The target is a putative bacterial pterin-4-alpha-carbinolamine dehydratase, and the binder is a nanobody. The site centres on a helix near the target's N-terminus and the loop that follows it. All structures and binding outcomes here are computed, not measured.

Target: MDKLSKPAILENLDLLEKGWTYSDEFIQKEFIFKDFVQAFSFMTAIASEAEKMNHHPNWENVYNKVNIALNTHDVGGVSLKDFELATHIDLIAKNYTN

Starting nanobody: EVQLVESGGGLVQAGGSLRLSCAASGRIDGRYVMGWFRQAPGKERTFVARITLRRGTTYYADSVKGRFTISRDNAKNTVYLQMNSLKPEDTAIYYCAAREITDDVDYYPYWGQGTQVTVSS

Predicted structure:
């Protein structure tokens, strides 16, 4: 598993839904839900996927907002594993309507 | 597999314009990057421009910025290279190439046969 170069990261953002950005060795996105229960349910679904992958987000939640930042500590940056998790996160988000 | 066919090469005077086309077929979709490379006689093949097929994000070699524009038409699975303000040093065989976004940025497994561009002074 290799650290991605900045050009590779910027290209791989094209595979994700809109809203993912790269800065400071993380890819990041903010998700906004109808209420706290939906936000927490979203995080719970992600937790299951993160555990299966043994790859966990750096995230925070305030009420209906979930801020997710991904990187790979073992390589000191962003790897394809971060993009794999981000893809799952985007798919999970589609289950939530506002 | 992906097959690539270039067209649009030819002879043009310096300062002129030319548009190259690359028609792609096979298993190509929004997970791909398509690009153009060129090779002058006796020289190494060099990067010119590339575009992501899903969102159309473009990248250019410094030597062509402001003069060349890469674009795509996903309905036709075709990528274009609009070449303006052509110079004699742009003379080369132009190759279309493709890779998946997740491939190494420098690794293109699919190539066309090339189209000759000759810029006369």
């Amino acid at each position: 598993m290799d650290k991605l170069s900045k050009p590779a990261i910027l290209e791989n953002l094209d595979l994700l839904e809109k809203g993912w950005t790269y800065s400071d060795e993380f890819i990041q996105k903010e998700f906004i839900f109808k209420d706290f229960v939906q936000a927490f349910s979203f995080m719970t679904a992600i937790a299951s996927e993160a555990e299966k992958m043994n790859h966990h987000p750096n995230w925070e939640n305030v009420y209906n907002k979930v801020n997710i930042a991904l990187n790979t500590h073992d390589v000191g940056g962003v790897s394809l594993k971060d993009f794999e998790l981000a893809t799952h996160i985007d798919l999970i988000a589609k289950n939530y309507t506002n | 597999e992906v097959q690539l066919v270039e067209s649009g090469g030819g002879l043009v005077q310096a300062g002129g314009s030319l548009r190259l086309s690359c028609a792609a077929s096979g298993r190509i979709d929004g997970r791909y990057v398509m690009g153009w490379f060129r090779q002058a006689p006796g020289k190494e093949r060099t990067f010119v421009a590339r575009i992501t097929l899903r969102r159309g994000t473009t990248y250019y070699a410094d030597s062509v910025k402001g003069r060349f524009t890469i674009s795509r038409d996903n309905a036709k699975n075709t990528v274009y290279l609009q070449m303006n303000s052509l110079k004699p040093e742009d003379t080369a065989i132009y190759y279309c190439a493709a890779r998946e976004i997740t491939d190494d940025v420098d690794y293109y497994p699919y190539w066309g046969q090339g189209t000759q561009v000759t810029v006369s002074s």

Numbering is sequential along each chain, with no antibody scheme. Residues numbered up to 18, plus Leu80, are the target's; all others named are the nanobody's. Initially, CDR2 meets the target's Glu11 and the stretch from Asp14 to Lys18, while CDR3 lies against Ala8, Glu11, Asn12, Leu15 and Leu80. Each mutant is made from, and compared with, the reference: the best design so far.

The first mutant, Tyr108Trp, enlarges a CDR3 residue that has no steady contact with the target. The modelled interface is essentially unchanged, and the reference stays. Tryptophan does not reach the target either. Elsewhere, Tyr59 gains a hydrogen bond to the Glu11 backbone and Thr102 leaves Leu80.

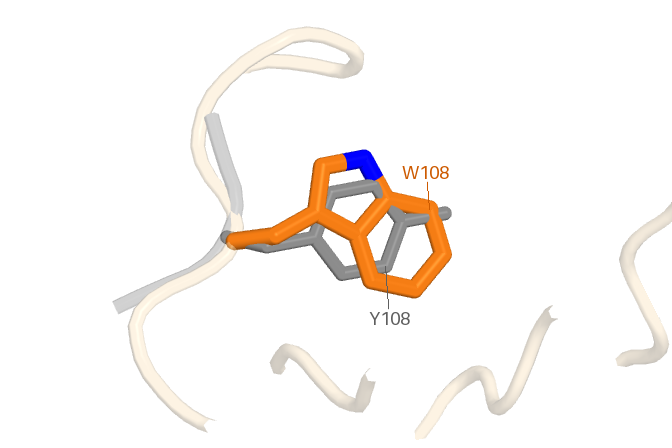
Tyr108Trp, with the old side chain gray and the new one orange; target residues, blue in these close-ups, are too distant to appear. Each close-up shows one of several predicted models, with close polar atoms joined by dashes; the description keeps to bonds found in a majority of the models.

Gly56Ala adds a methyl group in CDR2, where glycine grazes the target's Asp14. The modelled interface holds about level, and the edit is dropped. Alanine finds no lasting partner, Arg55 sits near the like-charged Lys18, and Thr102 again leaves Leu80.

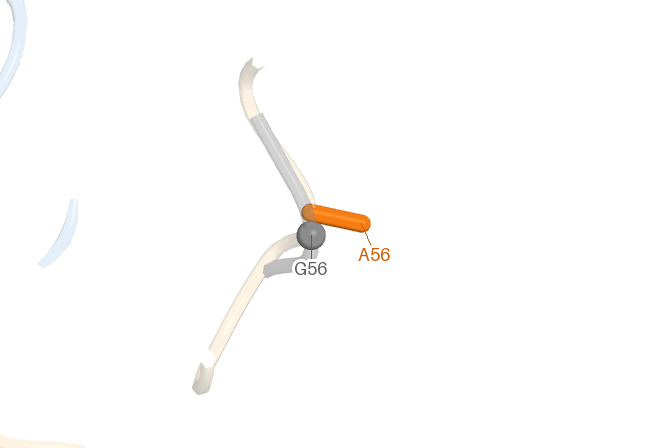
Gly56Ala, with no target residue near enough to draw.

Asp103Val replaces a CDR3 acid that makes no stable contact. The modelled interface improves greatly, and this mutant becomes the reference. Val103 packs against the target's Leu4 and Leu80. Thr102 trades its Leu80 contact for a backbone hydrogen bond to Asn12, and Arg54 now rests on Leu15. The two leucines probably offer a hydrophobic patch that valine can cover, whereas a carboxylate would be costly to strip of water there.

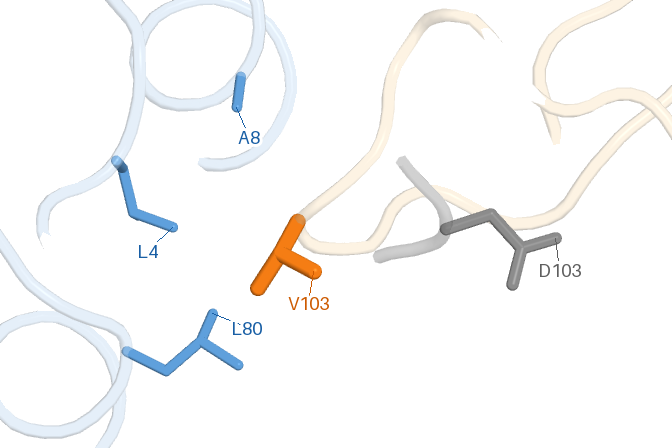
Asp103Val near the target's Leu4, Ala8 and Leu80, with the old binder overlaid on the new pose.

Gly30Ser, Arg54Ser, Arg55Tyr and Ile101Leu come together. Gly30 skims the target's Leu15, and Ile101 packs against Glu11, Asn12 and Leu15. Both arginines hydrogen-bond to the backbone around Asp14 to Leu16, and Arg54 forms a salt bridge with Edit-free Glu17. The modelled interface deteriorates sharply, leaving no reliable pose. Losing both arginines is a plausible cause, since exposed carbonyls at a helix end suit positively charged donors, but no edit is isolated.

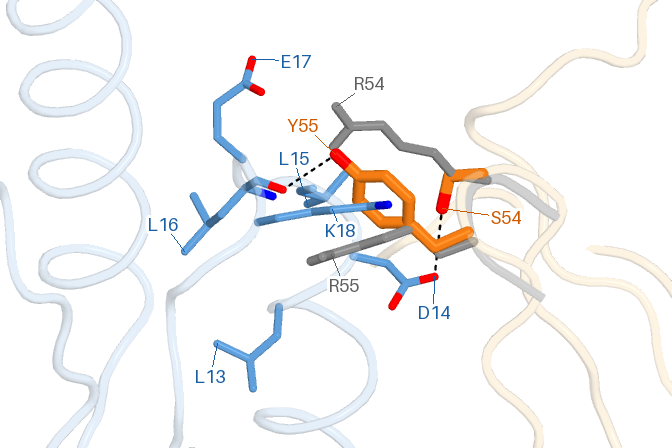
Arg55Tyr and Arg54Ser beside target residues Leu13 to Lys18.

The next mutant combines Val33Asn, Tyr59Arg, Ile101Arg and Thr102Asn. Val33 brushes the target's Glu11, Tyr59 and Ile101 pack against it, and the Thr102 backbone bonds to Asn12. A large deterioration of the modelled interface follows, and the nanobody cannot be placed with confidence. Polar and charged groups may be poor substitutes for the surfaces that lie against the helix, including Ile101's contact with Leu15.

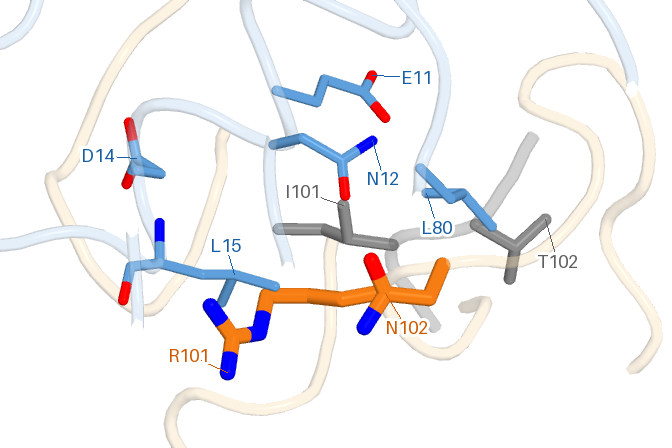
Ile101Arg and Thr102Asn, overlaid on the earlier pose near the target's Glu11, Asn12 and Leu15.

Val33Asn returns with Thr52Asn, Arg55Ala and Val105Phe. Thr52 hydrogen-bonds to and packs against the target's Asp14, Arg55 grips the nearby backbone, and Val105 rests on Pro7 and Ala8. The modelled interface deteriorates severely, again without a dependable pose. Disturbed bonding around Asp14 or crowding by phenylalanine could each contribute.

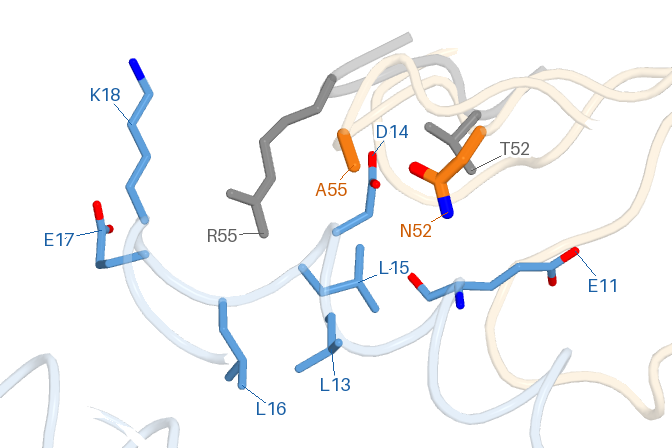
Arg55Ala and Thr52Asn, overlaid on the earlier pose around the target's Asp14 and Leu16.

Glu100Lys, Thr102Glu and Val103Asp all alter CDR3. Glu100 has no steady partner, Thr102 bonds to the target's Asn12, and Val103 covers Leu4 and Leu80. The modelled interface deteriorates greatly. Lys100 and Asp103 make no lasting contact, while Glu102 lies on Leu15 without the Asn12 bond. Arg54 and Arg55 also lose some contacts. Reversing the earlier gain at 103 is the likeliest explanation.

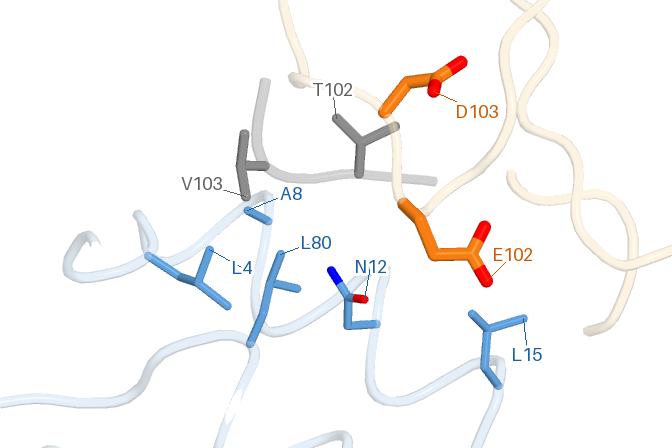
Thr102Glu and Val103Asp near the target's Leu4, Asn12, Leu15 and Leu80.

Gly56Ala and Thr102Glu reappear alongside Tyr59Trp. Gly56 grazes the target's Asp14, Tyr59 packs against Glu11, and Thr102 makes its backbone bond to Asn12. The modelled interface improves, and all three edits enter the reference. Trp59 spans Leu10 as well as Glu11, while positions 56 and 102 keep their contacts. The broader ring may cover more of the helix, although its contribution is not isolated.

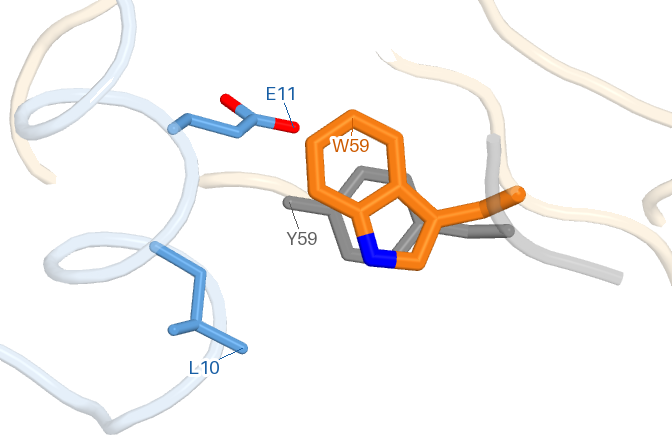
Tyr59Trp beside the target's Leu10 and Glu11.

Thr52Arg, Arg54Val and Arg55Ser change three CDR2 residues that hold the target from Asp14 to Lys18. The modelled interface deteriorates drastically, and no credible pose emerges. Valine and serine probably cannot reproduce the arginines' long-reaching hydrogen bonds, and a new arginine at 52 may not fit where threonine does.

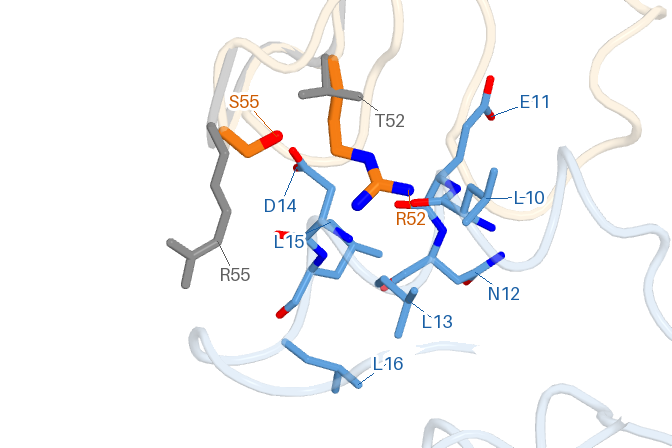
Thr52Arg and Arg55Ser, overlaid on the earlier pose along the target's Leu10 to Leu16.

Arg54Gln, Glu102Asp and Val105Leu follow. Arg54 engages the target's Asp14 to Glu17, the Glu102 backbone bonds to Asn12, and Val105 packs against Pro7 and Ala8. This time the modelled interface deteriorates, and the reference stands. Asp102 keeps its bond and Leu105 additionally reaches Glu11, but Gln54 only skims Asp14. The missing backbone bonds and Glu17 salt bridge probably account for the decline.

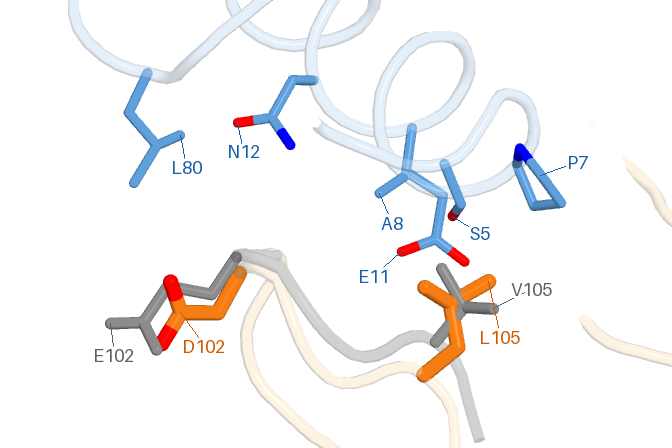
Val105Leu and Glu102Asp near the target's Pro7, Ala8, Glu11 and Asn12.

Arg50Pro changes a CDR2 residue that forms a salt bridge with the target's Glu11. The modelled interface deteriorates heavily. Pro50 has no steady contact, and Thr52 now packs against Glu11. The lost charge pairing is a likely reason, but proline may also distort the nanobody's strand.

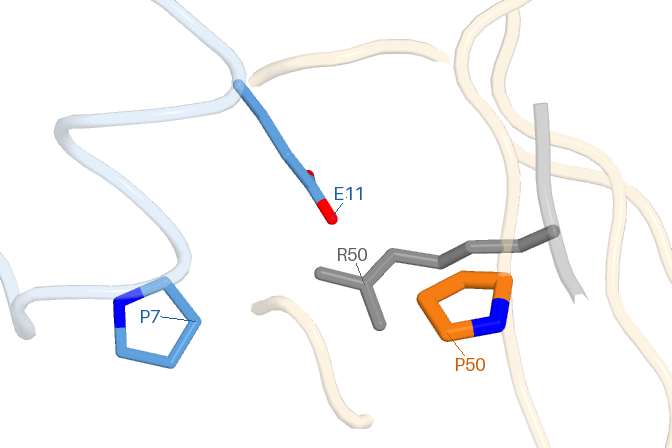
Arg50Pro with the target's Pro7 and Glu11.

Another mutant carries Thr57Ala, Glu100Lys, Glu102Ser and Tyr108Trp. Thr57 hydrogen-bonds to the target's Asp14, Glu102 bonds through its backbone to Asn12, and the other two have no steady contact. The modelled interface improves, making this the reference. Ala57 merely brushes Asp14, Ser102 keeps the backbone bond, and Lys100 and Trp108 stay clear of the target. These contacts do not explain the gain, though removing two acids and adding a lysine may suit this acidic site.

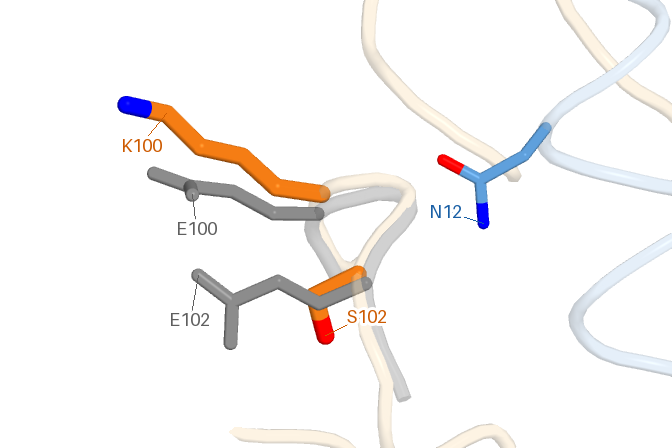
Glu102Ser and Glu100Lys, shown with the target's Asn12.

Tyr32Trp is joined by two reversions, Ala57Thr and Trp59Tyr. Tyr32 has no steady partner, Ala57 grazes the target's Asp14, and Trp59 covers Leu10 and Glu11. The modelled interface deteriorates, so none is kept. Thr57 regains its hydrogen bond, Tyr59 packs against Leu10 alone, and Trp32 makes no lasting contact. Reduced coverage at 59 may be responsible; the restored bond is not enough to offset the other changes.

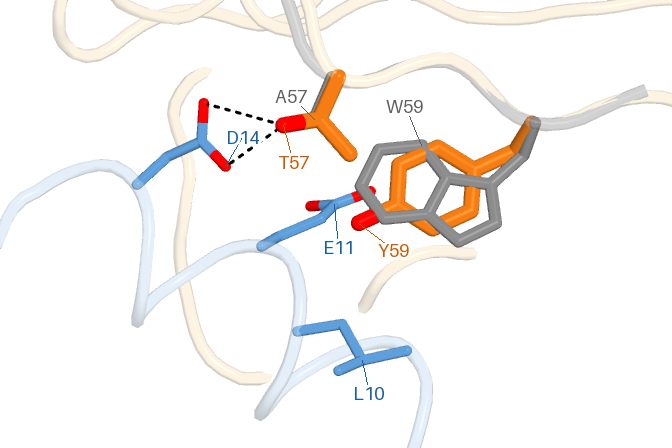
Trp59Tyr and Ala57Thr beside the target's Leu10, Glu11 and Asp14.

Gly30Ser, Thr52Val, Arg54His and Arg55Asn alter one light contact with the target's Leu15 and the CDR2 bonding around Asp14 to Lys18. The deterioration of the modelled interface is large, with no trustworthy pose. Valine lacks threonine's hydroxyl, and histidine and asparagine lack arginine's reach, so several hydrogen bonds probably fail together.

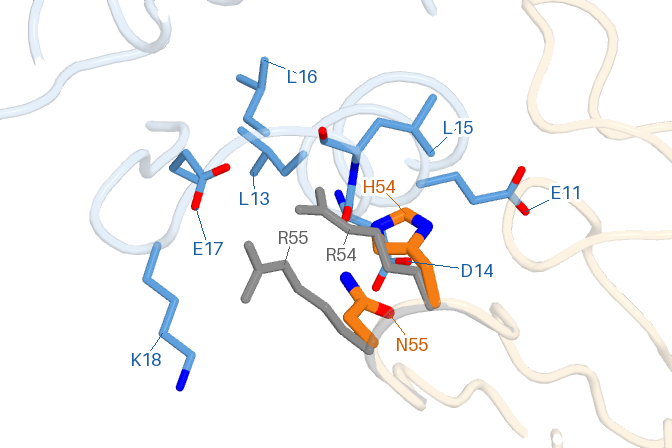
Arg55Asn and Arg54His beside target residues Leu13 to Lys18.

Arg55Ala is now made alone. The arginine hydrogen-bonds to the target's Asp14 and Leu16 backbone and packs against Asp14 and Lys18. The modelled interface deteriorates, and arginine is retained. Ala55 keeps only the bond from its own backbone to Asp14. The side chain's bonds and packing apparently outweigh any repulsion from Lys18.

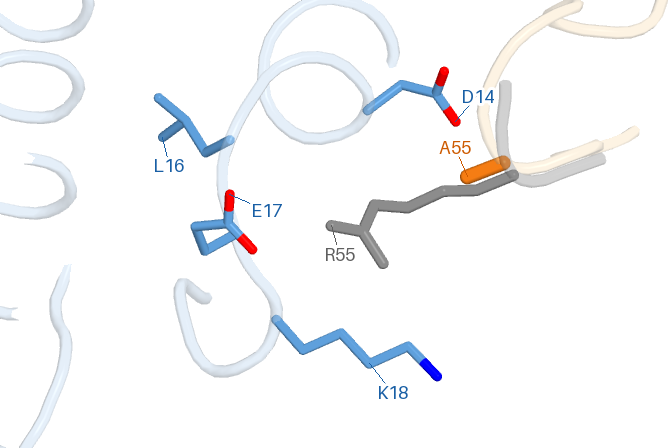
Arg55Ala near the target's Asp14, Leu16, Glu17 and Lys18.

Thr52Asn on its own replaces the residue that both packs against and hydrogen-bonds to the target's Asp14. The modelled interface deteriorates sharply, with no reliable pose. Asparagine can donate hydrogen bonds too, so threonine's compact shape and hydroxyl placement seem to matter. This edit could by itself account for the earlier collapse of the mutant that included it.

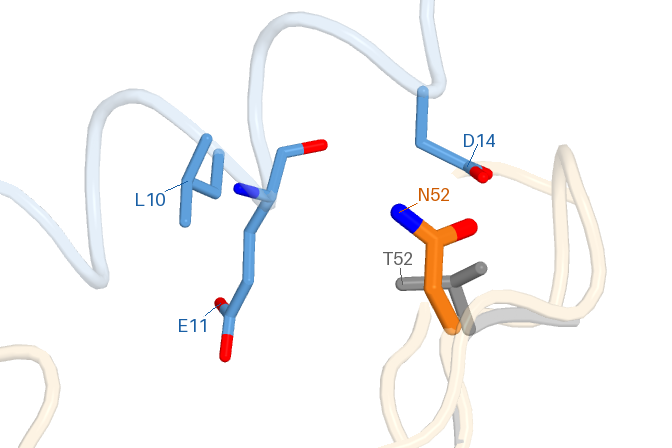
Thr52Asn, overlaid on the earlier pose near the target's Leu10, Glu11 and Asp14.

The best design carries Gly56Ala, Thr57Ala, Tyr59Trp, Glu100Lys, Thr102Ser, Asp103Val and Tyr108Trp. Its modelled interface is confidently placed and greatly improved over the start.

Final nanobody: EVQLVESGGGLVQAGGSLRLSCAASGRIDGRYVMGWFRQAPGKERTFVARITLRRAATWYADSVKGRFTISRDNAKNTVYLQMNSLKPEDTAIYYCAARKISVDVDYWPYWGQGTQVTVSS

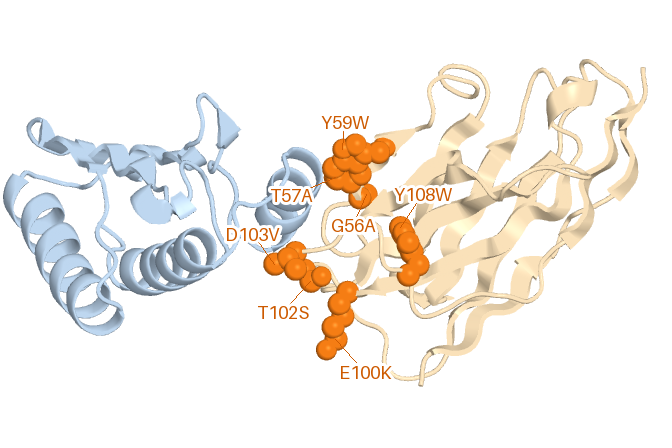
The final complex, with the target pale blue, the binder pale orange and the side chains that differ from the start as orange spheres.

Against this target, the predictions favor a polar grip from CDR2 with hydrophobic packing beside it. Arg50 pairs with the target's Glu11, as does the untested Arg99. Thr52 supplies a compact hydrogen-bond donor for Asp14. Arginines at 54 and 55 reach the backbone at the helix end, with Arg54 also pairing with Glu17.

For packing, the clearest predicted gain comes from valine at 103, against Leu4 and Leu80. Tryptophan at 59 over Leu10 and Glu11 looks helpful, and Ile101 and Val105 line the helix, although none of these three is tested alone. Position 102 bonds to Asn12 through its backbone and accepts several side chains, and the Thr57 hydrogen bond appears dispensable. The predictions argue against aspartate at 103, proline at 50, asparagine at 52, and shortening the arginines at 54 and 55.